# Side-chain changes in a minibinder against a Streptomycetaceae phospholipase

The target is a phospholipase from Streptomycetaceae, or possibly one domain of it.

Target sequence: MPRVTTPDHHTQDPHQHEHLPLPVPSHKGSVVLDIGAGNGALVIHANAVDDGLEIHISPAGRDEQRTHAAVRPRHLPDRTLFAAVITPLPAGSYTVWHQHGARHGTTVINDGQVSDYQWT

Starting binder sequence: GRIPLPQAYGYEVEVRAQSNTFFQVIVFDGDRQLKNLIFEFYEPVTRDELLAAVERWVREWRAQ

Here is the predicted structure of the unmutated complex.
């Protein structure tokens, strides 16, 4: 059965304060990913100057098996952070690459967990 | 702490916010973990908007 994958509607009437049996559908589109069962997620923390930078990673020892994500602004109530998020990722060790092709560092992805990595 | 989903089968969730667009949500039925989810939104959401989206997702998931 399909999940709601691309509803992009904003609501002005939050469901939580009204007498309704069902939550008001989100007007803000989302992606939902199931992690665990051998996968985690990686958050690569960067700076505003890095906005839009594609960061590549590969499993340790398998340099040609690349995946990537772009650094994007991530808004918190009191500040904006800049990060790339890669999920799902099979648990294991990964190489993080510089944009010029050299190794930036390594990180470990744990099953069912969000791991943090500092780009700067 | 666990947050009840009042219209989703008596399930509860733990939420770990990475930002106001990126959340880890773990769904429980009592002591049993049922799902470990990442919710990523295209724009910032409030806590109430997040919980409404989670409740909707759980209801749809269980309706399959």
């Amino acid at each position: 059965m399909p999940r709601v994958t691309t509803p992009d509607h904003h609501t002005q009437d939050p469901h939580q304060h009204e007498h309704l049996p069902l939550p008001v559908p989100s007007h803000k589109g989302s992606v939902v990913l199931d992690i665990g069962a051998g996968n985690g997620a990686l958050v690569i923390h960067a700076n505003a100057v890095d906005d839009g930078l594609e960061i590549h990673i590969s499993p340790a020892g398998r340099d040609e098996q690349r995946t990537h994500a772009a650094v994007r602004p991530r808004h918190l109530p009191d500040r904006t952070l800049f990060a790339a998020v890669i999920t799902p990722l099979p648990a294991g060790s990964y190489t993080v690459w510089h944009q010029h092709g050299a190794r930036h560092g390594t990180t470990v992805i744990n099953d069912g967990q969000v791991s943090d990595y500092q780009w700067t | 702490g666990r947050i009840p989903l009042p219209q989703a089968y008596g399930y509860e969730v733990e939420v770990r916010a990475q930002s106001n667009t990126f959340f880890q949500v773990i769904v429980f039925d009592g002591d049993r973990q049922l799902k470990n989810l990442i919710f990523e939104f295209y724009e910032p959401v409030t806590r109430d908007e997040l919980l409404a989206a989670v409740e909707r997702w759980v209801r749809e998931w269980r309706a399959q």

All structures and effects on binding described here are computational predictions, not measurements.

## Positions outside the contact surface

The first mutant carries W61D, which replaces a helix tryptophan that has no stable contact with the target. Following this change, predicted binding is essentially unaltered, and the starting design remains the reference, the design on which each mutant is built and against which it is judged. Asp61 also forms no lasting contact, which probably explains the indifference.

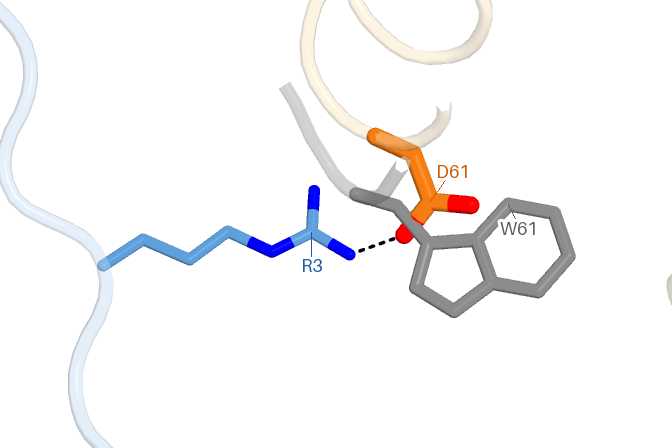
W61D with target Arg3, showing the old side chain in gray, the new one in orange and the target in blue. Only one of the repeated predictions is pictured each time, with dashes for its possible hydrogen bonds; some don't hold up in repeat predictions, and the text doesn't count them.

Q7D alters a loop glutamine with no consistent target partner. The sequence containing it is predicted to bind about as tightly as the reference and is set aside. Asp7 finds no partner either, so its charge appears to matter little.

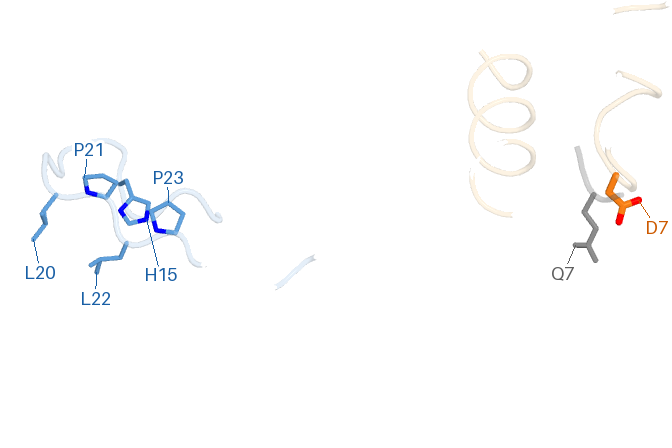
Q7D with target His15, Leu20, Pro21, Leu22 and Pro23.

## The paired strands

I38F lies in the binder's third strand, where Ile38 hydrogen-bonds backbone to backbone with target Leu33 and rests against target Ile35. Scoring suggests poorer binding, so isoleucine stays. The mutant cannot be placed on the target reliably, leaving the cause uncertain, though a rigid ring may fit less well than a compact aliphatic group.

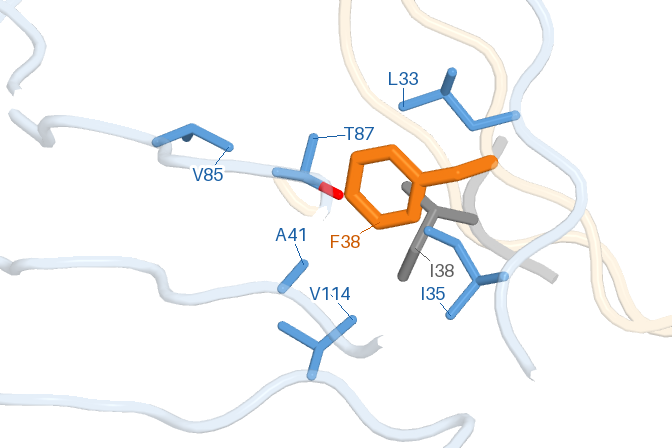
I38F with target Leu33, Ile35, Ala41, Val85, Thr87 and Val114.

On the same strand, N36T replaces an asparagine that pairs with the backbone of target Ile35, packs against that residue and hydrogen-bonds to the backbone of target Gly112. This is computed to be an affinity-enhancing change, and the mutant becomes the reference. Thr36 keeps those interactions and adds packing against Gly112, while binder Lys35 now lies against its salt-bridge partner, target Asp34. Threonine's β-branched side chain favors extended backbones and may steady the pairing.

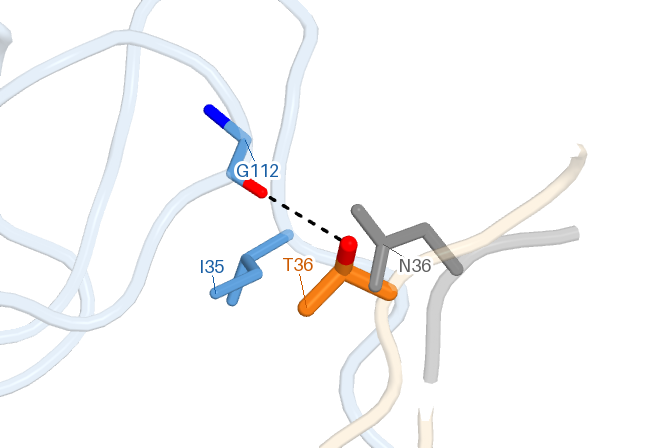
N36T with target Ile35 and Gly112.

## The loops and the first strand

E43W replaces a loop glutamate that lies against target Lys28. Following the change, modelled binding is reduced, and the reference stands. No dependable bound arrangement emerges, but the loss of a negative charge beside the lysine is a plausible cause.

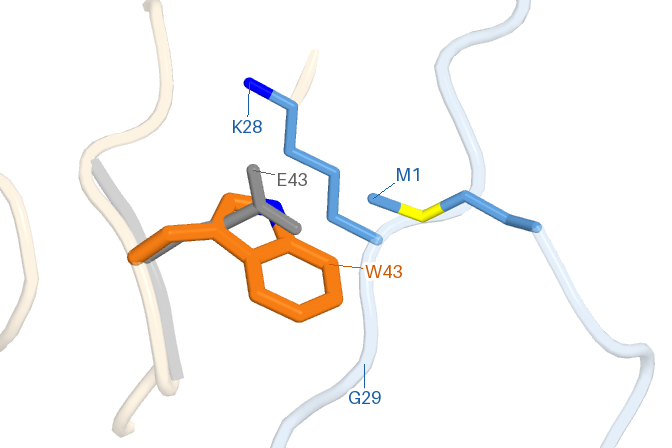
E43W laid onto the earlier design's pose, with target Met1, Lys28 and Gly29.

E43F puts a smaller aromatic ring in place of the same glutamate beside target Lys28. This sequence is expected to bind more loosely and is not kept. Phe43 still touches the lysine, but binder Phe41 and Val45 no longer do, and the backbone of binder Pro44 loses its hydrogen bond to it. The glutamate may help hold Lys28 where the rest of the loop can reach it.

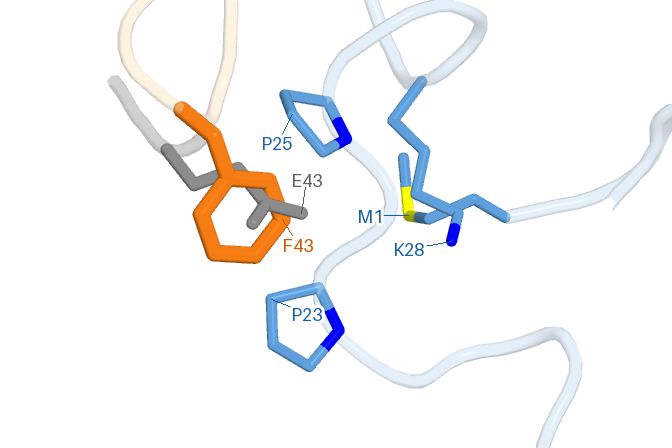
E43F with target Met1, Pro23, Pro25 and Lys28.

In the first strand, Q18I replaces a glutamine that contacts target Val43. Scoring suggests better binding, and the change joins N36T in the reference. Ile18 meets the same valine, so the gain probably reflects a nonpolar, strand-favoring side chain that better matches a nonpolar partner.

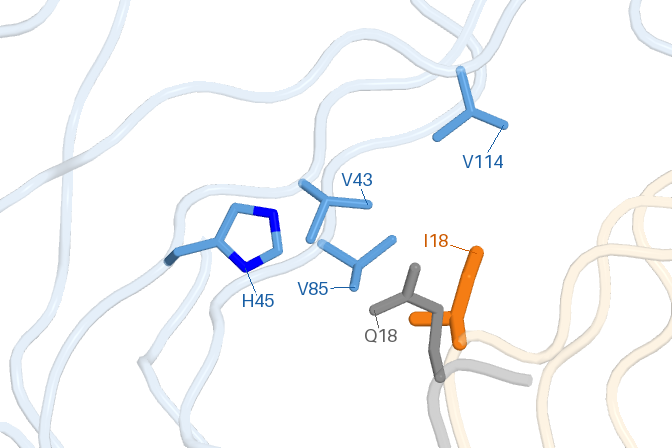
Q18I with target Val43, His45, Val85 and Val114.

P6N exchanges a loop proline that has no persistent target contact. The change is predicted to be roughly affinity-neutral and is not carried forward. Asn6 likewise stays off the target, consistent with a position that contributes little.

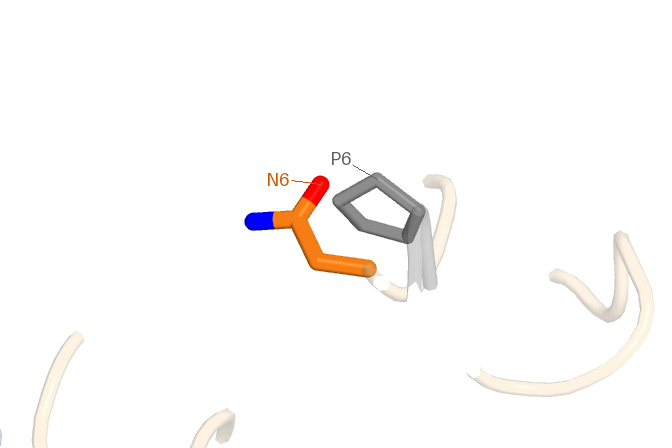
P6N, with no target residue near enough to be drawn.

E43W is next made in the reference containing Ile18, where Glu43 still touches target Lys28. Following the change, predicted binding is reduced, and glutamate is retained. The binder shifts on the target, and Trp43 has no stable partner. Binder Pro44 and Val45 lose their hold on Lys28, and binder Tyr42 leaves target Ser30, again suggesting that the glutamate organizes this loop's contacts.

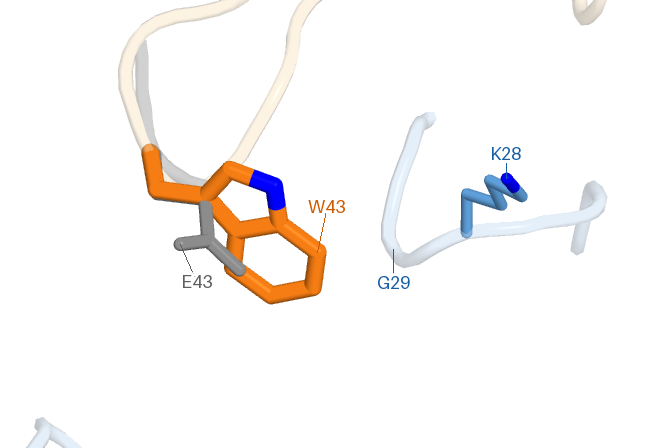
E43W with the old binder laid onto the new pose, beside target Lys28 and Gly29.

## The sheet face and its edges

I38W places tryptophan where isoleucine pairs with target Leu33 and leans on target Ile35. The sequence containing it is predicted to bind far more loosely and is discarded. Trp38 preserves both interactions and also reaches target Ala41, Val85 and Val114, so the contacts alone do not explain the drop. Together with I38F, the result suggests that aromatic bulk crowds this site.

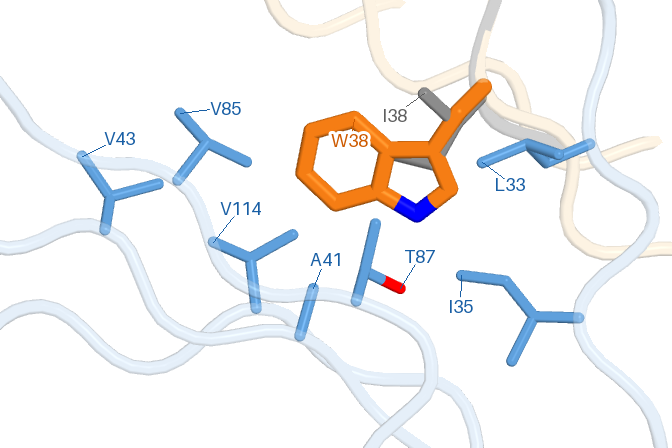
I38W with target Leu33, Ile35, Ala41, Val43, Val85, Thr87 and Val114.

The next mutant combines S19A, Q24H and Y42D. In the reference, first-strand Ser19 touches target Arg74, and second-strand Gln24 touches target Val114. Binder loop residue Tyr42 pairs with the backbone of target Gly29 and lies across target Gly29, Ser30 and Val31. Scoring suggests better binding, and all three changes enter the reference.

Ala19 still touches Arg74. His24 keeps the Val114 contact and hydrogen-bonds to the backbone of target Gly112, while binder Thr36 gives up its bond there. Asp42 retains only the interactions with Gly29. Elsewhere, binder Ile18 reaches target Val114, and binder Phe22 reaches target Thr87. The sheet may sit more snugly, but no single change can be credited.

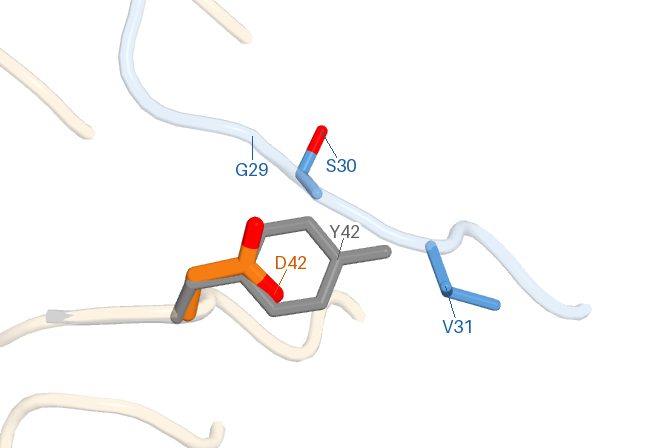
Y42D with target Gly29, Ser30 and Val31.

A19I enlarges the alanine that rests on target Arg74. This is computed to be a strongly affinity-reducing change, so alanine stays. Ile19 still meets the arginine, but binder Ile18 loses target Val114, and binder Asn20 loses both its packing against target His75 and a hydrogen bond to that residue's backbone. The larger side chain probably pushes its neighbors away from the target.

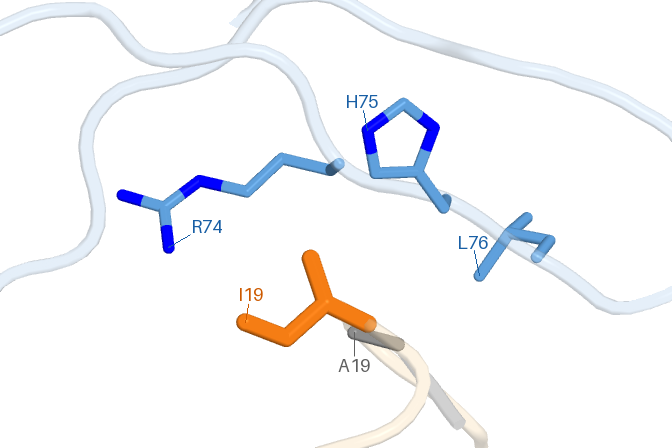
A19I with target Arg74, His75 and Leu76.

F22A, E40D and E43D are made together. Beforehand, second-strand Phe22 covers target Val85 and Thr87, third-strand Glu40 pairs with the backbone of target Val31, and Glu43 touches target Lys28. Following these changes, predicted binding is greatly reduced, and none is kept. Ala22 and Asp43 make no stable target contact, whereas Asp40 preserves the pairing. Binder Asn20 loses its backbone pairing with target His75, although binder Ile38 gains packing against target Leu33. Removing the ring and shortening residue 43 could both contribute, but the effects of the three changes cannot be separated.

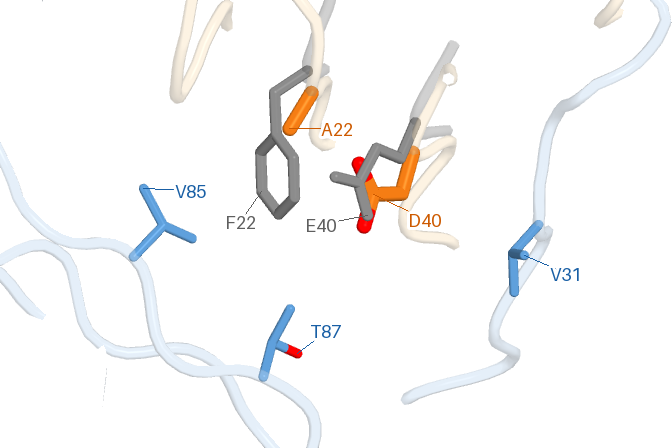
E40D and F22A with target Val31, Val85 and Thr87.

E40M replaces the glutamate whose only steady interaction is its backbone pairing with target Val31. The sequence containing it is predicted to bind more tightly and becomes the reference. Met40 keeps the pairing and also packs against target Val31 and Leu33. Its flexible, nonpolar side chain probably covers a hydrophobic patch that a carboxylate suits poorly.

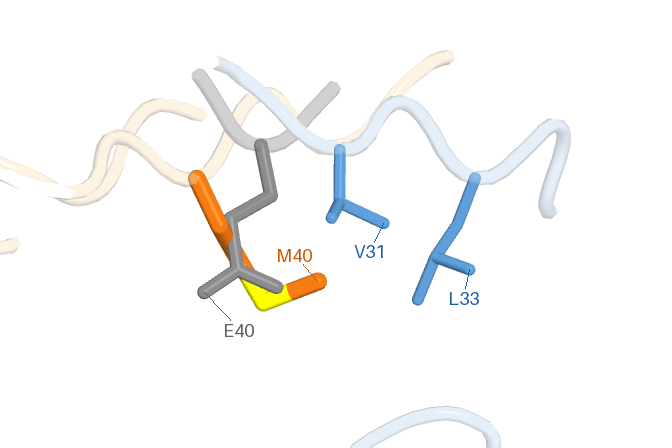
E40M with target Val31 and Leu33.

F41T alters the end of the third strand, where phenylalanine rests on target Ser30. Scoring suggests poorer binding, and the reference is unchanged. Thr41 only grazes target Gly29 and Ser30, and binder Glu43, Pro44 and Val45 all lose their contacts with target Lys28. The ring therefore seems to brace the adjoining loop.

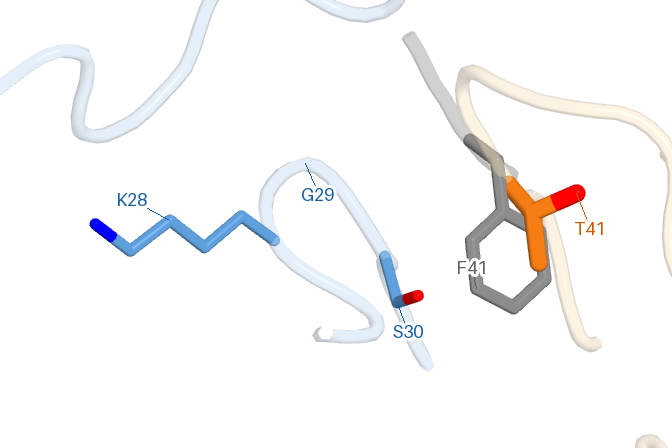
F41T with target Lys28, Gly29 and Ser30.

F22R substitutes arginine for the ring lying on target Val85 and Thr87. The change is predicted to reduce affinity sharply and is not adopted. The complex cannot be modelled with confidence, so the new contacts are unknown. A positive charge would plausibly be unwelcome against valine and near target Arg74.

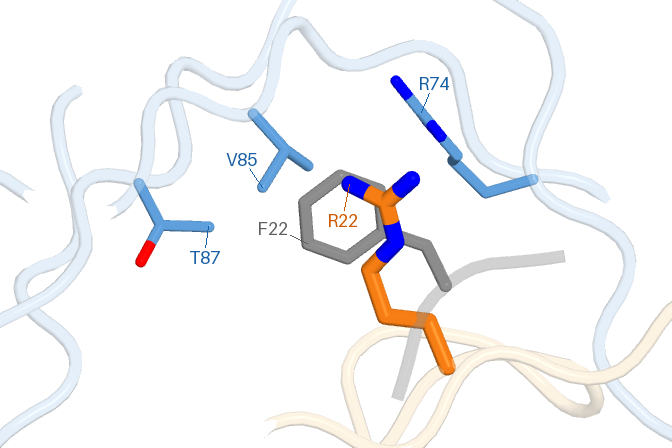
F22R with target Arg74, Val85 and Thr87.

## The whole interface

The best design is the mutant that introduces E40M. It carries Q18I, S19A, Q24H, N36T, E40M and Y42D, has a confidently modelled interface and is predicted to bind far better than the starting design.

Final binder sequence: GRIPLPQAYGYEVEVRAIANTFFHVIVFDGDRQLKTLIFMFDEPVTRDELLAAVERWVREWRAQ

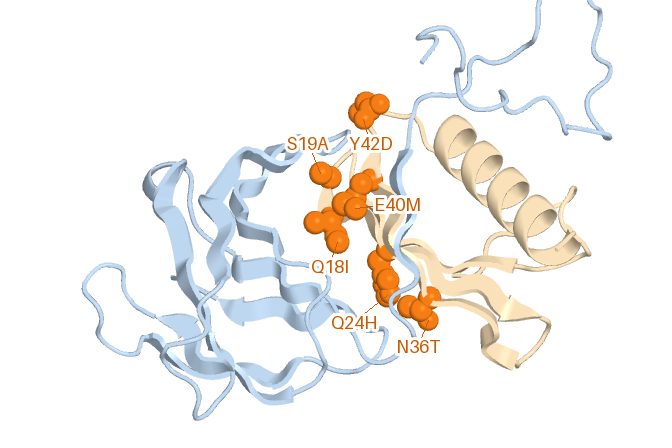
The final complex, with the target in pale blue, the binder in pale orange and the side chains that differ from the start as orange spheres.

The predictions favor a binder whose residues 36, 38, 40 and 42 pair through their backbones with target Ile35, Leu33, Val31 and Gly29. Along this stretch they prefer threonine at 36, compact isoleucine at 38 and nonpolar methionine at 40. Binder Leu37, Phe39 and Trp57 gather on target Val32, and binder Arg16, Lys35 and Glu49 form salt bridges with target Asp116, Asp34 and Lys28, respectively, although no mutant tests these positions.

Across the binder's sheet, the predictions favor hydrophobic Ile18 against target Val43 and Val114, Phe22 against target Val85 and Thr87, and a small residue at 19. Ala19, His24 and Asp42 are supported only as a group. Near target Lys28, they favor keeping binder Phe41 and Glu43. The changes they disfavor are aromatic rings at 38 or 43, added bulk at 19, arginine at 22 and threonine at 41, while the changes tried outside the contact surface, at 6, 7 and 61, make little predicted difference.